Side-chain preferences of a minibinder against an archaeal DUF2071 protein

A proline on one of the target's strands formed the most distinctive spot in this site, with aromatic and aliphatic side chains from the binder gathered around its ring. The target was an archaeal DUF2071 domain-containing protein, and the binder was an 86-residue minibinder. All structures and binding outcomes here were computed predictions, and none was measured experimentally.

Target sequence: MNVLRMQWRDALFAHWPVDPDVVAAALPAGLDVATYDGDAWLGVVGFVMSDIRPRGSPVGLSFPELNLRTYVTRPGSDEHGVYFFSLDADDRLGVSVARTVFELPYYRAEIRVTREDHDGTPELSMRSRRDHAGVAPARFEASYRPTGEQFTPESGTLEAFLTENYRFYTAGDGKLYYGDIEHPPWPLQEGKAEIESNTLFAAGGFDEPAGTPLVHYSPGTEVSAGPLRRA

Starting binder: MSEEERRREEERRKDLKRLIRDIKEFIKLRDYSVKTYNGNYKSGSEGKPNEDGKLEYTKEKISDESIIIFAEALIKVLILDFKERR

Here is the predicted structure of the unmutated complex.
């Protein structure tokens, strides 16, 4: 049963390949790192969470989000999901709900998002500063835009591995949980990002990944989420 | 029902009770959100141009009633899900 409906809009997907052992050391018990062609991947994903509401609610919340994540499997399973190391959001109510209802590591942040259109091509700017008591500060400042034609990720591709995720895992109080997500395949475009500042990796306990990230943009998709379940 | 199945069901019931308690405590704290940052970003083109002419997503204050409605709807759907045993 779906308990939430929302839209994720103007999404940045920035991904770095990394040594699987580095990611595995940071995962809770019960999760294995998922790889593509021998690499694990760290993702910085930013978007505007639009109109997230419980089923039947006439009221929703909207706020920008910026998360640091990786891709994982359960032992003995080929199906992968997302594991979030942190999710920064500019909404105190949204942060509180996500922490209590979904056991997700959401943190309060001040996030500014602007959008400009150049002959039908959007350019986004996201500037984020984590400000949550008792957690490491973090900053992320980037501009991003699409550079190619829209496409749908095909099964078996890297793009699908990084974006077509229909389950997240999270840990709390020594327990592993999952939540199921439904959305149509992302409308994706290749993208370009200018990252002026990024301390999310350090705040998450990672060395900075080498090289420039692989970048995708999406105008957005509609999303439904199921309730949190014990894994 | 096996002992393992009974244990899993009891854990689910404990998790649900904790969740409902936490949401109720959150409703009691609703004034906190109103006094600090109880804004809600408008989606997409609803932003206002800044001094550079770019659309900036802006916060809009959310009322106490809206916070309560949101939280109560969430509690209701979670209770319904528990009864249907999804």
């Amino acid at each position: 049963m779906n308990v939430l409906r929302m839209q994720w809009r103007d999404a940045l997907f920035a991904h770095w390949p990394v040594d699987p052992d580095v990611v595995a050391a940071a995962l809770p018990a019960g999760l294995d790192v998922a790889t593509y062609d021998g690499d694990a991947w760290l993702g910085v994903v930013g978007f505007v969470m639009s109109d997230i509401r419980p089923r039947g609610s006439p009221v929703g919340l909207s706020f920008p989000e910026l998360n640091l994540r990786t891709y994982v499997t359960r032992p003995g399973s080929d199906e992968h999901g997302v594991y979030f190391f942190s999710l920064d959001a500019d909404d105190r109510l949204g942060v509180s709900v996500a922490r209590t209802v979904f056991e997700l590591p959401y943190y309060r942040a001040e996030i500014r998002v602007t959008r400009e259109d150049h002959d039908g091509t959007p350019e986004l700017s996201m500037r984020s500063r984590r400000d949550h008591a008792g957690v490491a500060p973090a900053r992320f400042e980037a501009s991003y835009r699409p550079t190619g034609e829209q496409f749908t990720p095909e099964s078996g591709t890297l793009e699908a591995f990084l974006t077509e995720n229909y389950r997240f895992y999270t840990a709390g109080d020594g327990k592993l949980y999952y939540g199921d997500i439904e959305h149509p395949p992302w409308p994706l475009q290749e993208g370009k990002a200018e990252i002026e500042s990024n301390t999310l990796f350090a705040a998450g306990g990672f060395d900075e990944p080498a090289g420039t990230p692989l970048v995708h943009y999406s105008p957005g998709t509609e999303v439904s989420a199921g309730p949190l379940r014990r894994a | 029902m096996s002992e393992e199945e009974r244990r899993r069901e009891e854990e689910r019931r404990k998790d649900l009770k904790r969740l409902i308690r936490d949401i109720k405590e959150f409703i009691k704290l609703r004034d906190y959100s109103v006094k600090t940052y109880n804004g809600n970003y408008k989606s997409g083109s609803e932003g206002k141009p800044n001094e550079d002419g770019k659309l900036e997503y802006t916060k809009e204050k959310i009322s106490d009633e809206s916070i309560i409605i949101f939280a109560e709807a969430l509690i209701k759907v979670l209770i319904l899900d528990f009864k249907e045993r999804r």

At the start, the binder's second helix covered that proline, target P54, and reached target M1, P227 and R229. Its first helix lay along the target helix bearing L93, T100 and V101, while binder L55 and Y57 paired with the backbone of target R115 and V113. Each trial mutated the incumbent, the best binder so far, and mutations were carried forward only when the variant replaced it.

Trial 1, R86F, was predicted to be neutral. Neither arginine nor phenylalanine made a lasting target contact from the binder's last position, although binder L80 lost its packing against target M1.

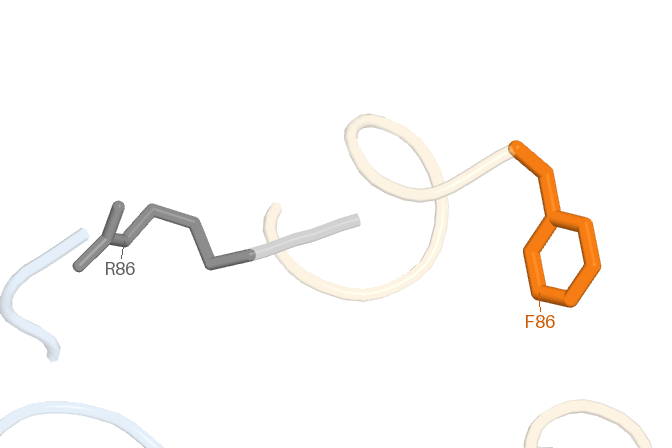
R86F, with the old side chain in gray and the new in orange; target residues, blue in close-ups, are too distant to appear here. Throughout, dashed lines are the polar contacts of just the one model drawn; the description keeps to bonds found in a majority of the models.

Trial 2, R86N, also left computed binding about level. The small amide found no steady partner either, suggesting that this terminal position lay outside the interface.

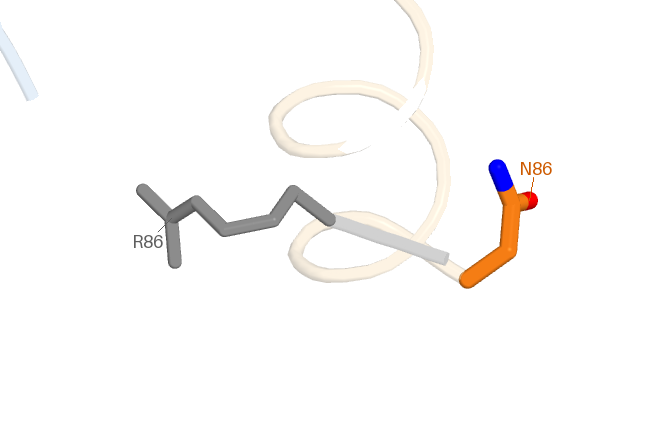
R86N, with no target residue near enough to draw.

Trial 3, E84F, made no appreciable difference in silico. The glutamate, at the end of the second helix, had only grazed target M1, and phenylalanine formed no stable contact, so there was apparently little to lose.

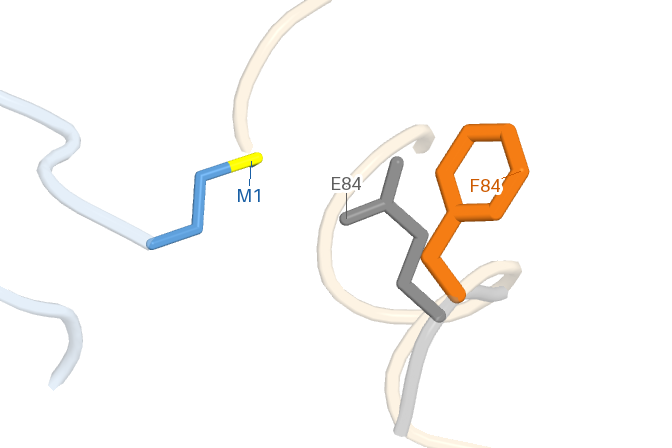
E84F beside target M1.

In trial 4, Y57W was predicted to be neutral. Tryptophan gave up the loop tyrosine's hydrogen bond to target D10, but preserved the packing against target V48 and V113 and the backbone pairing with V113. Aromatic bulk therefore seemed to matter more than the hydroxyl.

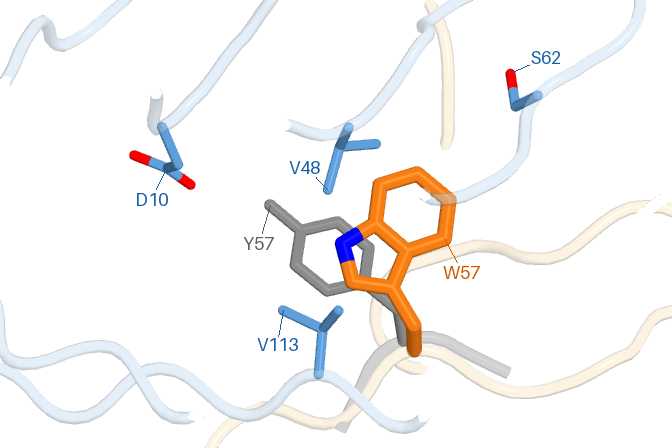
Y57W with target D10, V48, S62 and V113.

Trial 5, L29I + A73T, outperformed the incumbent in silico, and both mutations were kept. Binder position 29, in the first helix, had no persistent target contact before or after. In the second helix, threonine rested against target P54 and S57, as alanine had. The contacts did not explain the gain, and neither mutation was tested alone.

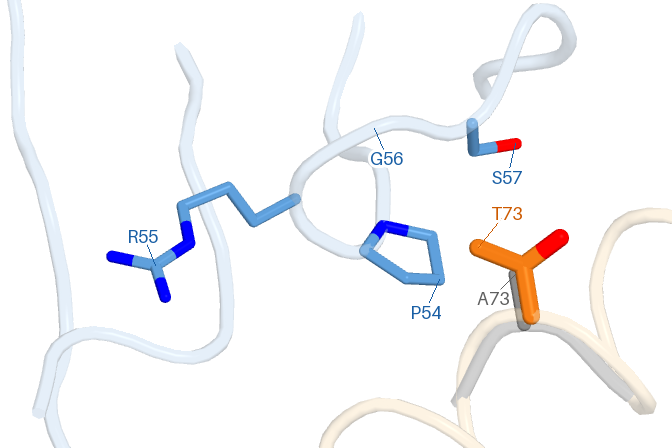
A73T with target P54, R55, G56 and S57.

Trial 6, Y32F, roughly tied with the incumbent in silico. The tyrosine's marginal contact with target R92 and L93 disappeared and the pose shifted. Binder R18 and E25 gained contacts around target T100, while binder F26 left target L93 and S96, changes that may have offset one another.

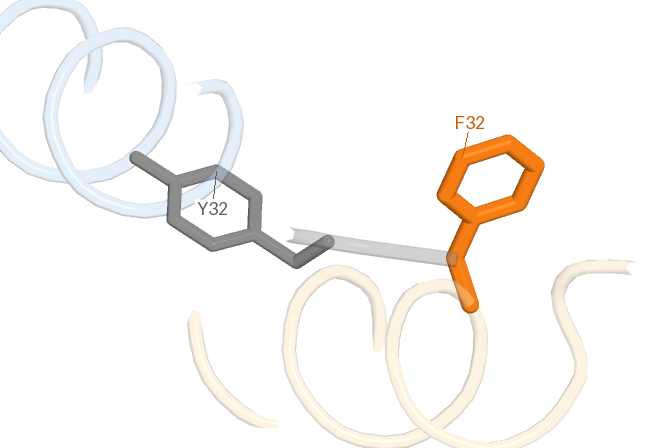
Y32F, with no target residue within drawing distance.

With D81I in trial 7, computed binding went down sharply. The aspartate, late in the second helix, had packed against target M1 and P227 and formed a salt bridge with target R229. The variant could not be placed reliably on the target, so its contacts were unknown. Isoleucine cannot pair with an arginine's charge, making the lost bridge a plausible cause.

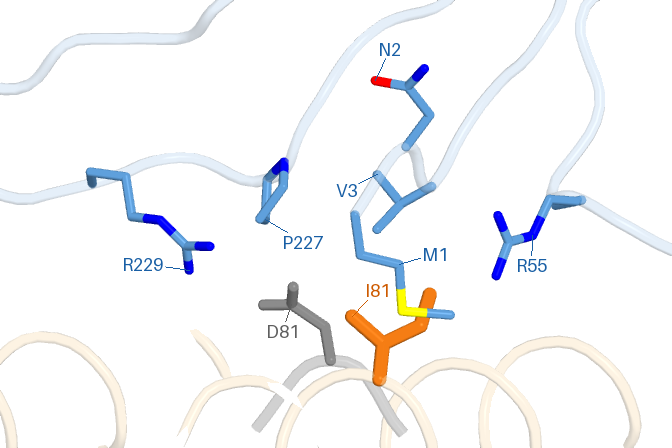
D81I overlaid on the earlier pose, with target M1, V3, R55, P227 and R229.

Trial 8, S33F, outperformed the incumbent by a wide margin in silico and replaced it. The serine in the first helix had scarcely reached target D91, whereas phenylalanine lay against target R92 and L93. A large ring can cover both a leucine and the aliphatic stem of an arginine, which probably helped. The pose also moved: binder F26 left target L93 and S96, and binder E11, K14 and D15 engaged target R230, so the benefit may not have been purely local.

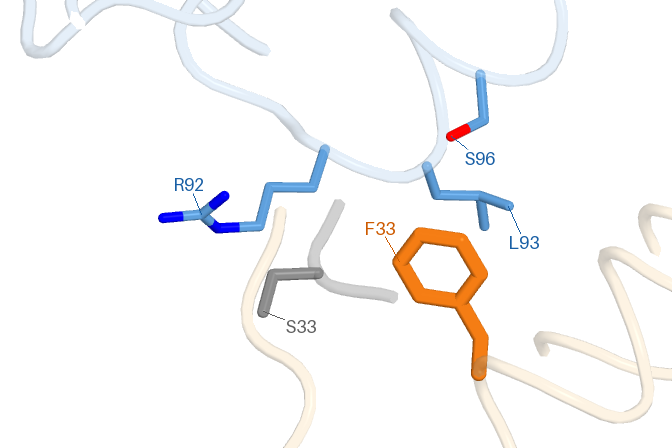
S33F with target R92, L93 and S96.

Trial 9, D81E, was neutral in the prediction. Glutamate retained the salt bridge to target R229 and the packing against target M1 and P227, and also reached target V3. Set beside D81I, this suggested that the negative charge mattered more than the exact side-chain length.

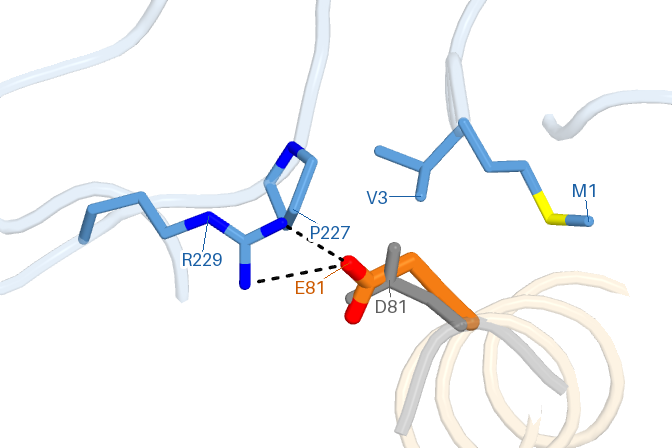
D81E with target M1, V3, P227 and R229.

Trial 10, K42D + K59Y, was predicted to be deleterious. Both positions sat on binder strands. Tyrosine 59 still touched and hydrogen-bonded to target D90, but the lysine's salt bridge was gone. Position 42 stayed at the fringe of target D91, now with a like charge, and binder Y57 rearranged its contacts. Removing positive charge beside these aspartates was a likely cost, though the mutations could not be judged separately.

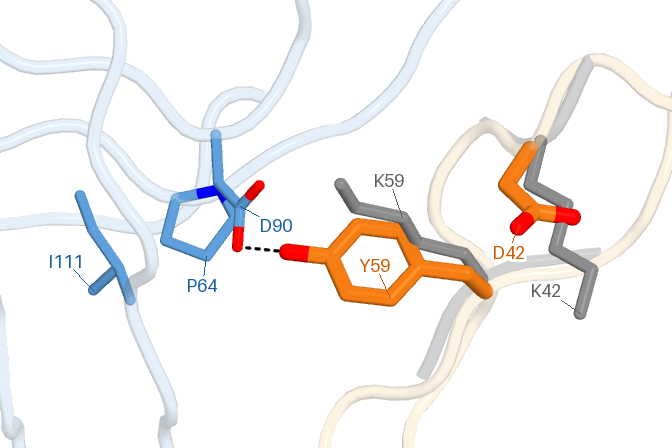
K42D + K59Y, with target P64, D90 and I111.

In trial 11, D22I underperformed in silico. The first-helix aspartate had only brushed target T100 and V101, and isoleucine settled against V101, seemingly a good hydrophobic match. However, binder R18 and R21 lost their hydrogen bonds to the backbone of target T100, and R18 stopped packing against target E103. Those interactions may have been worth more than the added nonpolar contact.

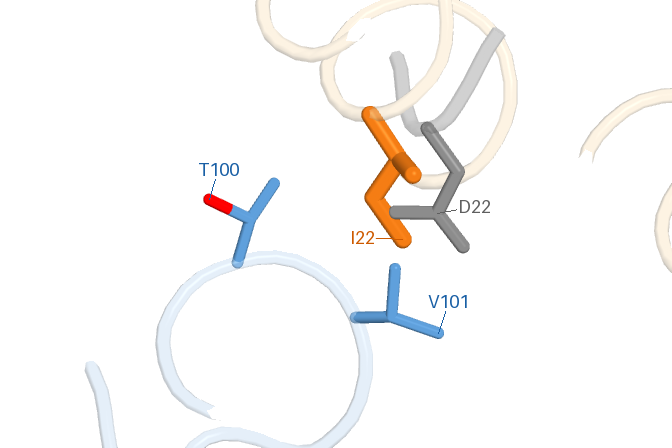
D22I beside target T100 and V101.

Trial 12, Y57E, was predicted to be strongly deleterious. The tyrosine's packing, backbone pairing and hydrogen bond to target D10 gave way to a faint touch on target V113, and binder Y41 lost contacts with target D91 and R92. Since tryptophan had been tolerated, the likely problem was trading a ring for a carboxylate next to valines and an aspartate.

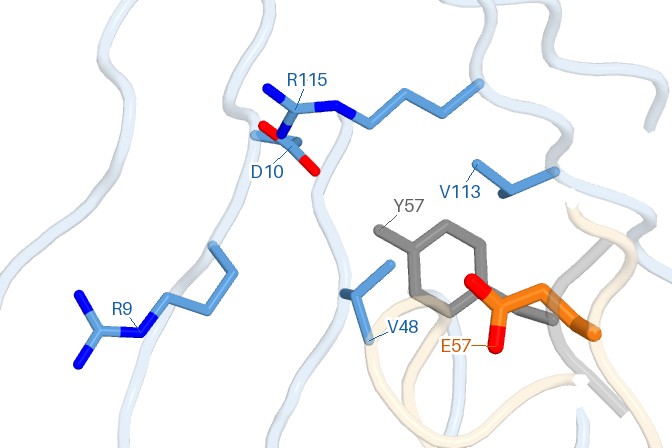
Y57E with target R9, D10, V48, V113 and R115.

Trial 13, K54L + D81G, sent computed binding far down. On the binder's third strand, leucine still touched target E116 but lost the lysine's salt bridge to it, along with the packing against target T114. Glycine 81 gave up target R229 and P227 and hardly reached M1. The result fitted a need for an acid at 81, but either mutation could have contributed.

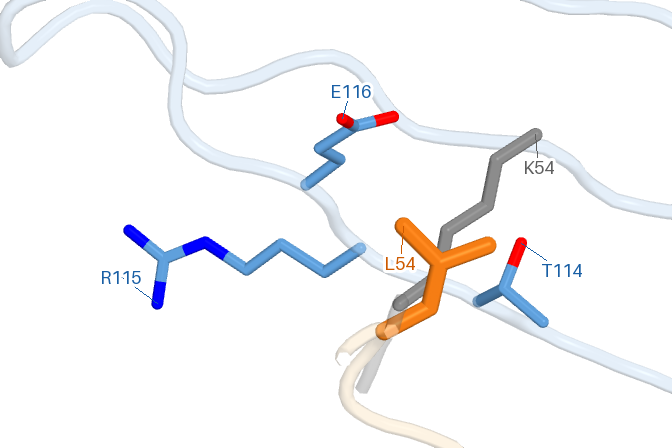
K54L with target T114, R115 and E116.

Trial 14, F26L, was predicted to be beneficial and was carried forward. Leucine met target V97 and V101 from the first helix, just as phenylalanine had. Binder I29 gained contact with target V97, while binder F70 lost target V59. The smaller side chain may have let the two helices fit together more comfortably.

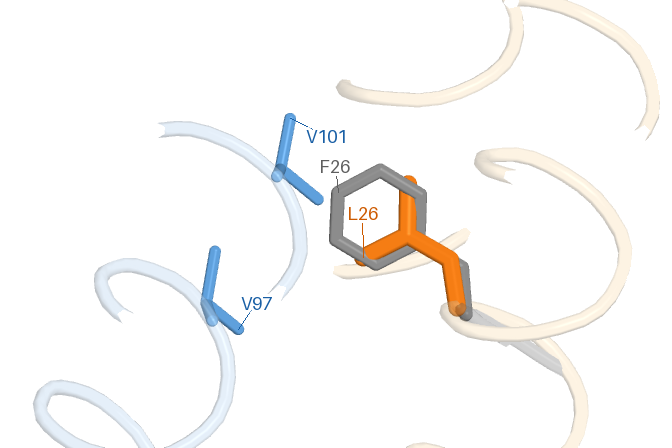
F26L against target V97 and V101.

In trial 15, E84K left computed binding essentially unchanged. Glutamate by now packed against target M1, and lysine did likewise. With phenylalanine also tolerated earlier, this position seemed indifferent to charge.

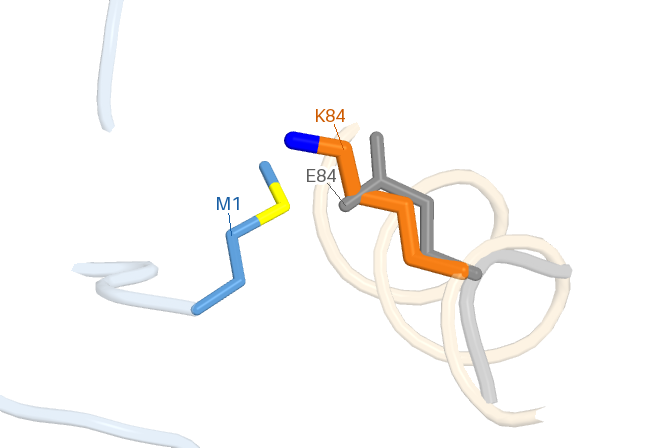
E84K beside target M1.

Trial 16, L74I, performed about as well as the incumbent in silico. Isoleucine kept the second helix's contact with target P54 and added target V97, and binder F70 regained target V59. The extra packing brought no clear predicted advantage, so leucine stayed.

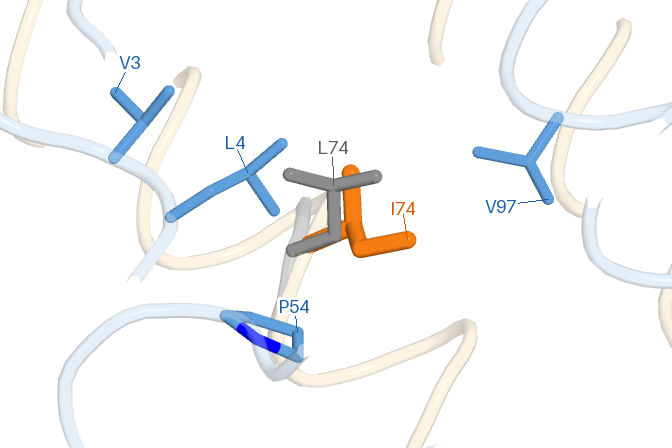
L74I with target V3, L4, P54 and V97.

Trial 17, S43T, was predicted to be neutral. On the binder's first strand, both residues hydrogen-bonded to target D91 and the backbone of target S62. Threonine also touched target L61, but its added methyl apparently contributed little.

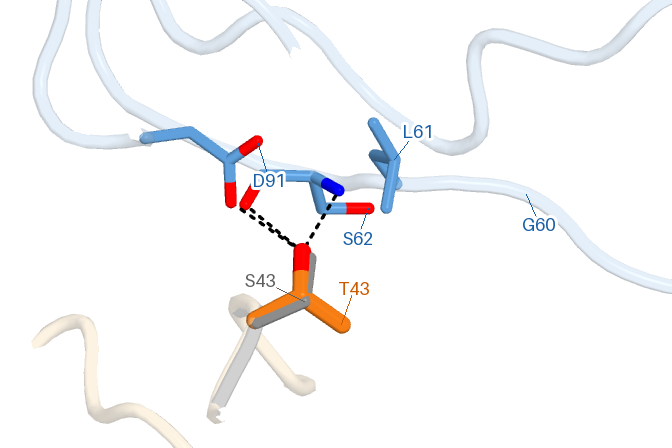
S43T with target G60, L61, S62 and D91.

The best design overall came from trial 14. It carried F26L + L29I + S33F + A73T and far outperformed the starting binder in silico, with a confidently predicted interface.

Final binder: MSEEERRREEERRKDLKRLIRDIKELIKIRDYFVKTYNGNYKSGSEGKPNEDGKLEYTKEKISDESIIIFAETLIKVLILDFKERR

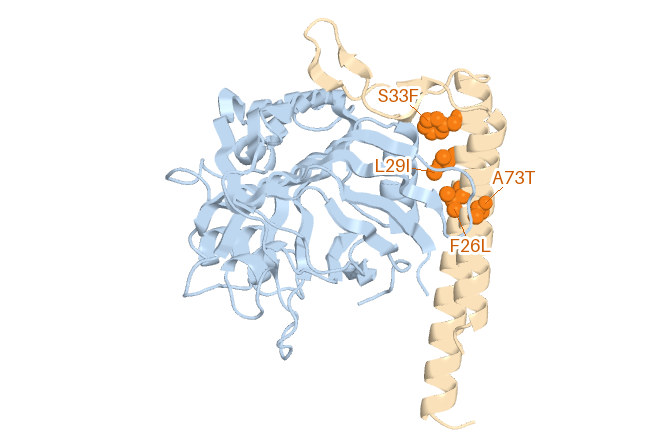
The final complex, with the target in pale blue, the binder in pale orange and the side chains of F26L, L29I, S33F and A73T as orange spheres.

For this target, the predictions favored a hydrophobic face on the binder's first helix: phenylalanine at 33 against target R92 and L93, and leucine over phenylalanine at 26 against target V97 and V101. Binder I29 and T73 were supported only as a pair. Binder F70, T73 and L74 covered target P54, with isoleucine equally acceptable at 74. Binder position 57 called for an aromatic ring near target V48, and either serine or threonine served at 43.

Around that packing, the predictions favored complementary charges, most clearly aspartate or glutamate at binder 81 facing target R229. Binder K54 and K59, opposite target E116 and D90, also looked worth keeping, although that evidence came from double mutants. Binder positions 84 and 86 tolerated every replacement tried. The changes to avoid were removing the acid at 81, putting one at 57, and placing isoleucine at 22, where new packing came with the loss of neighboring hydrogen bonds.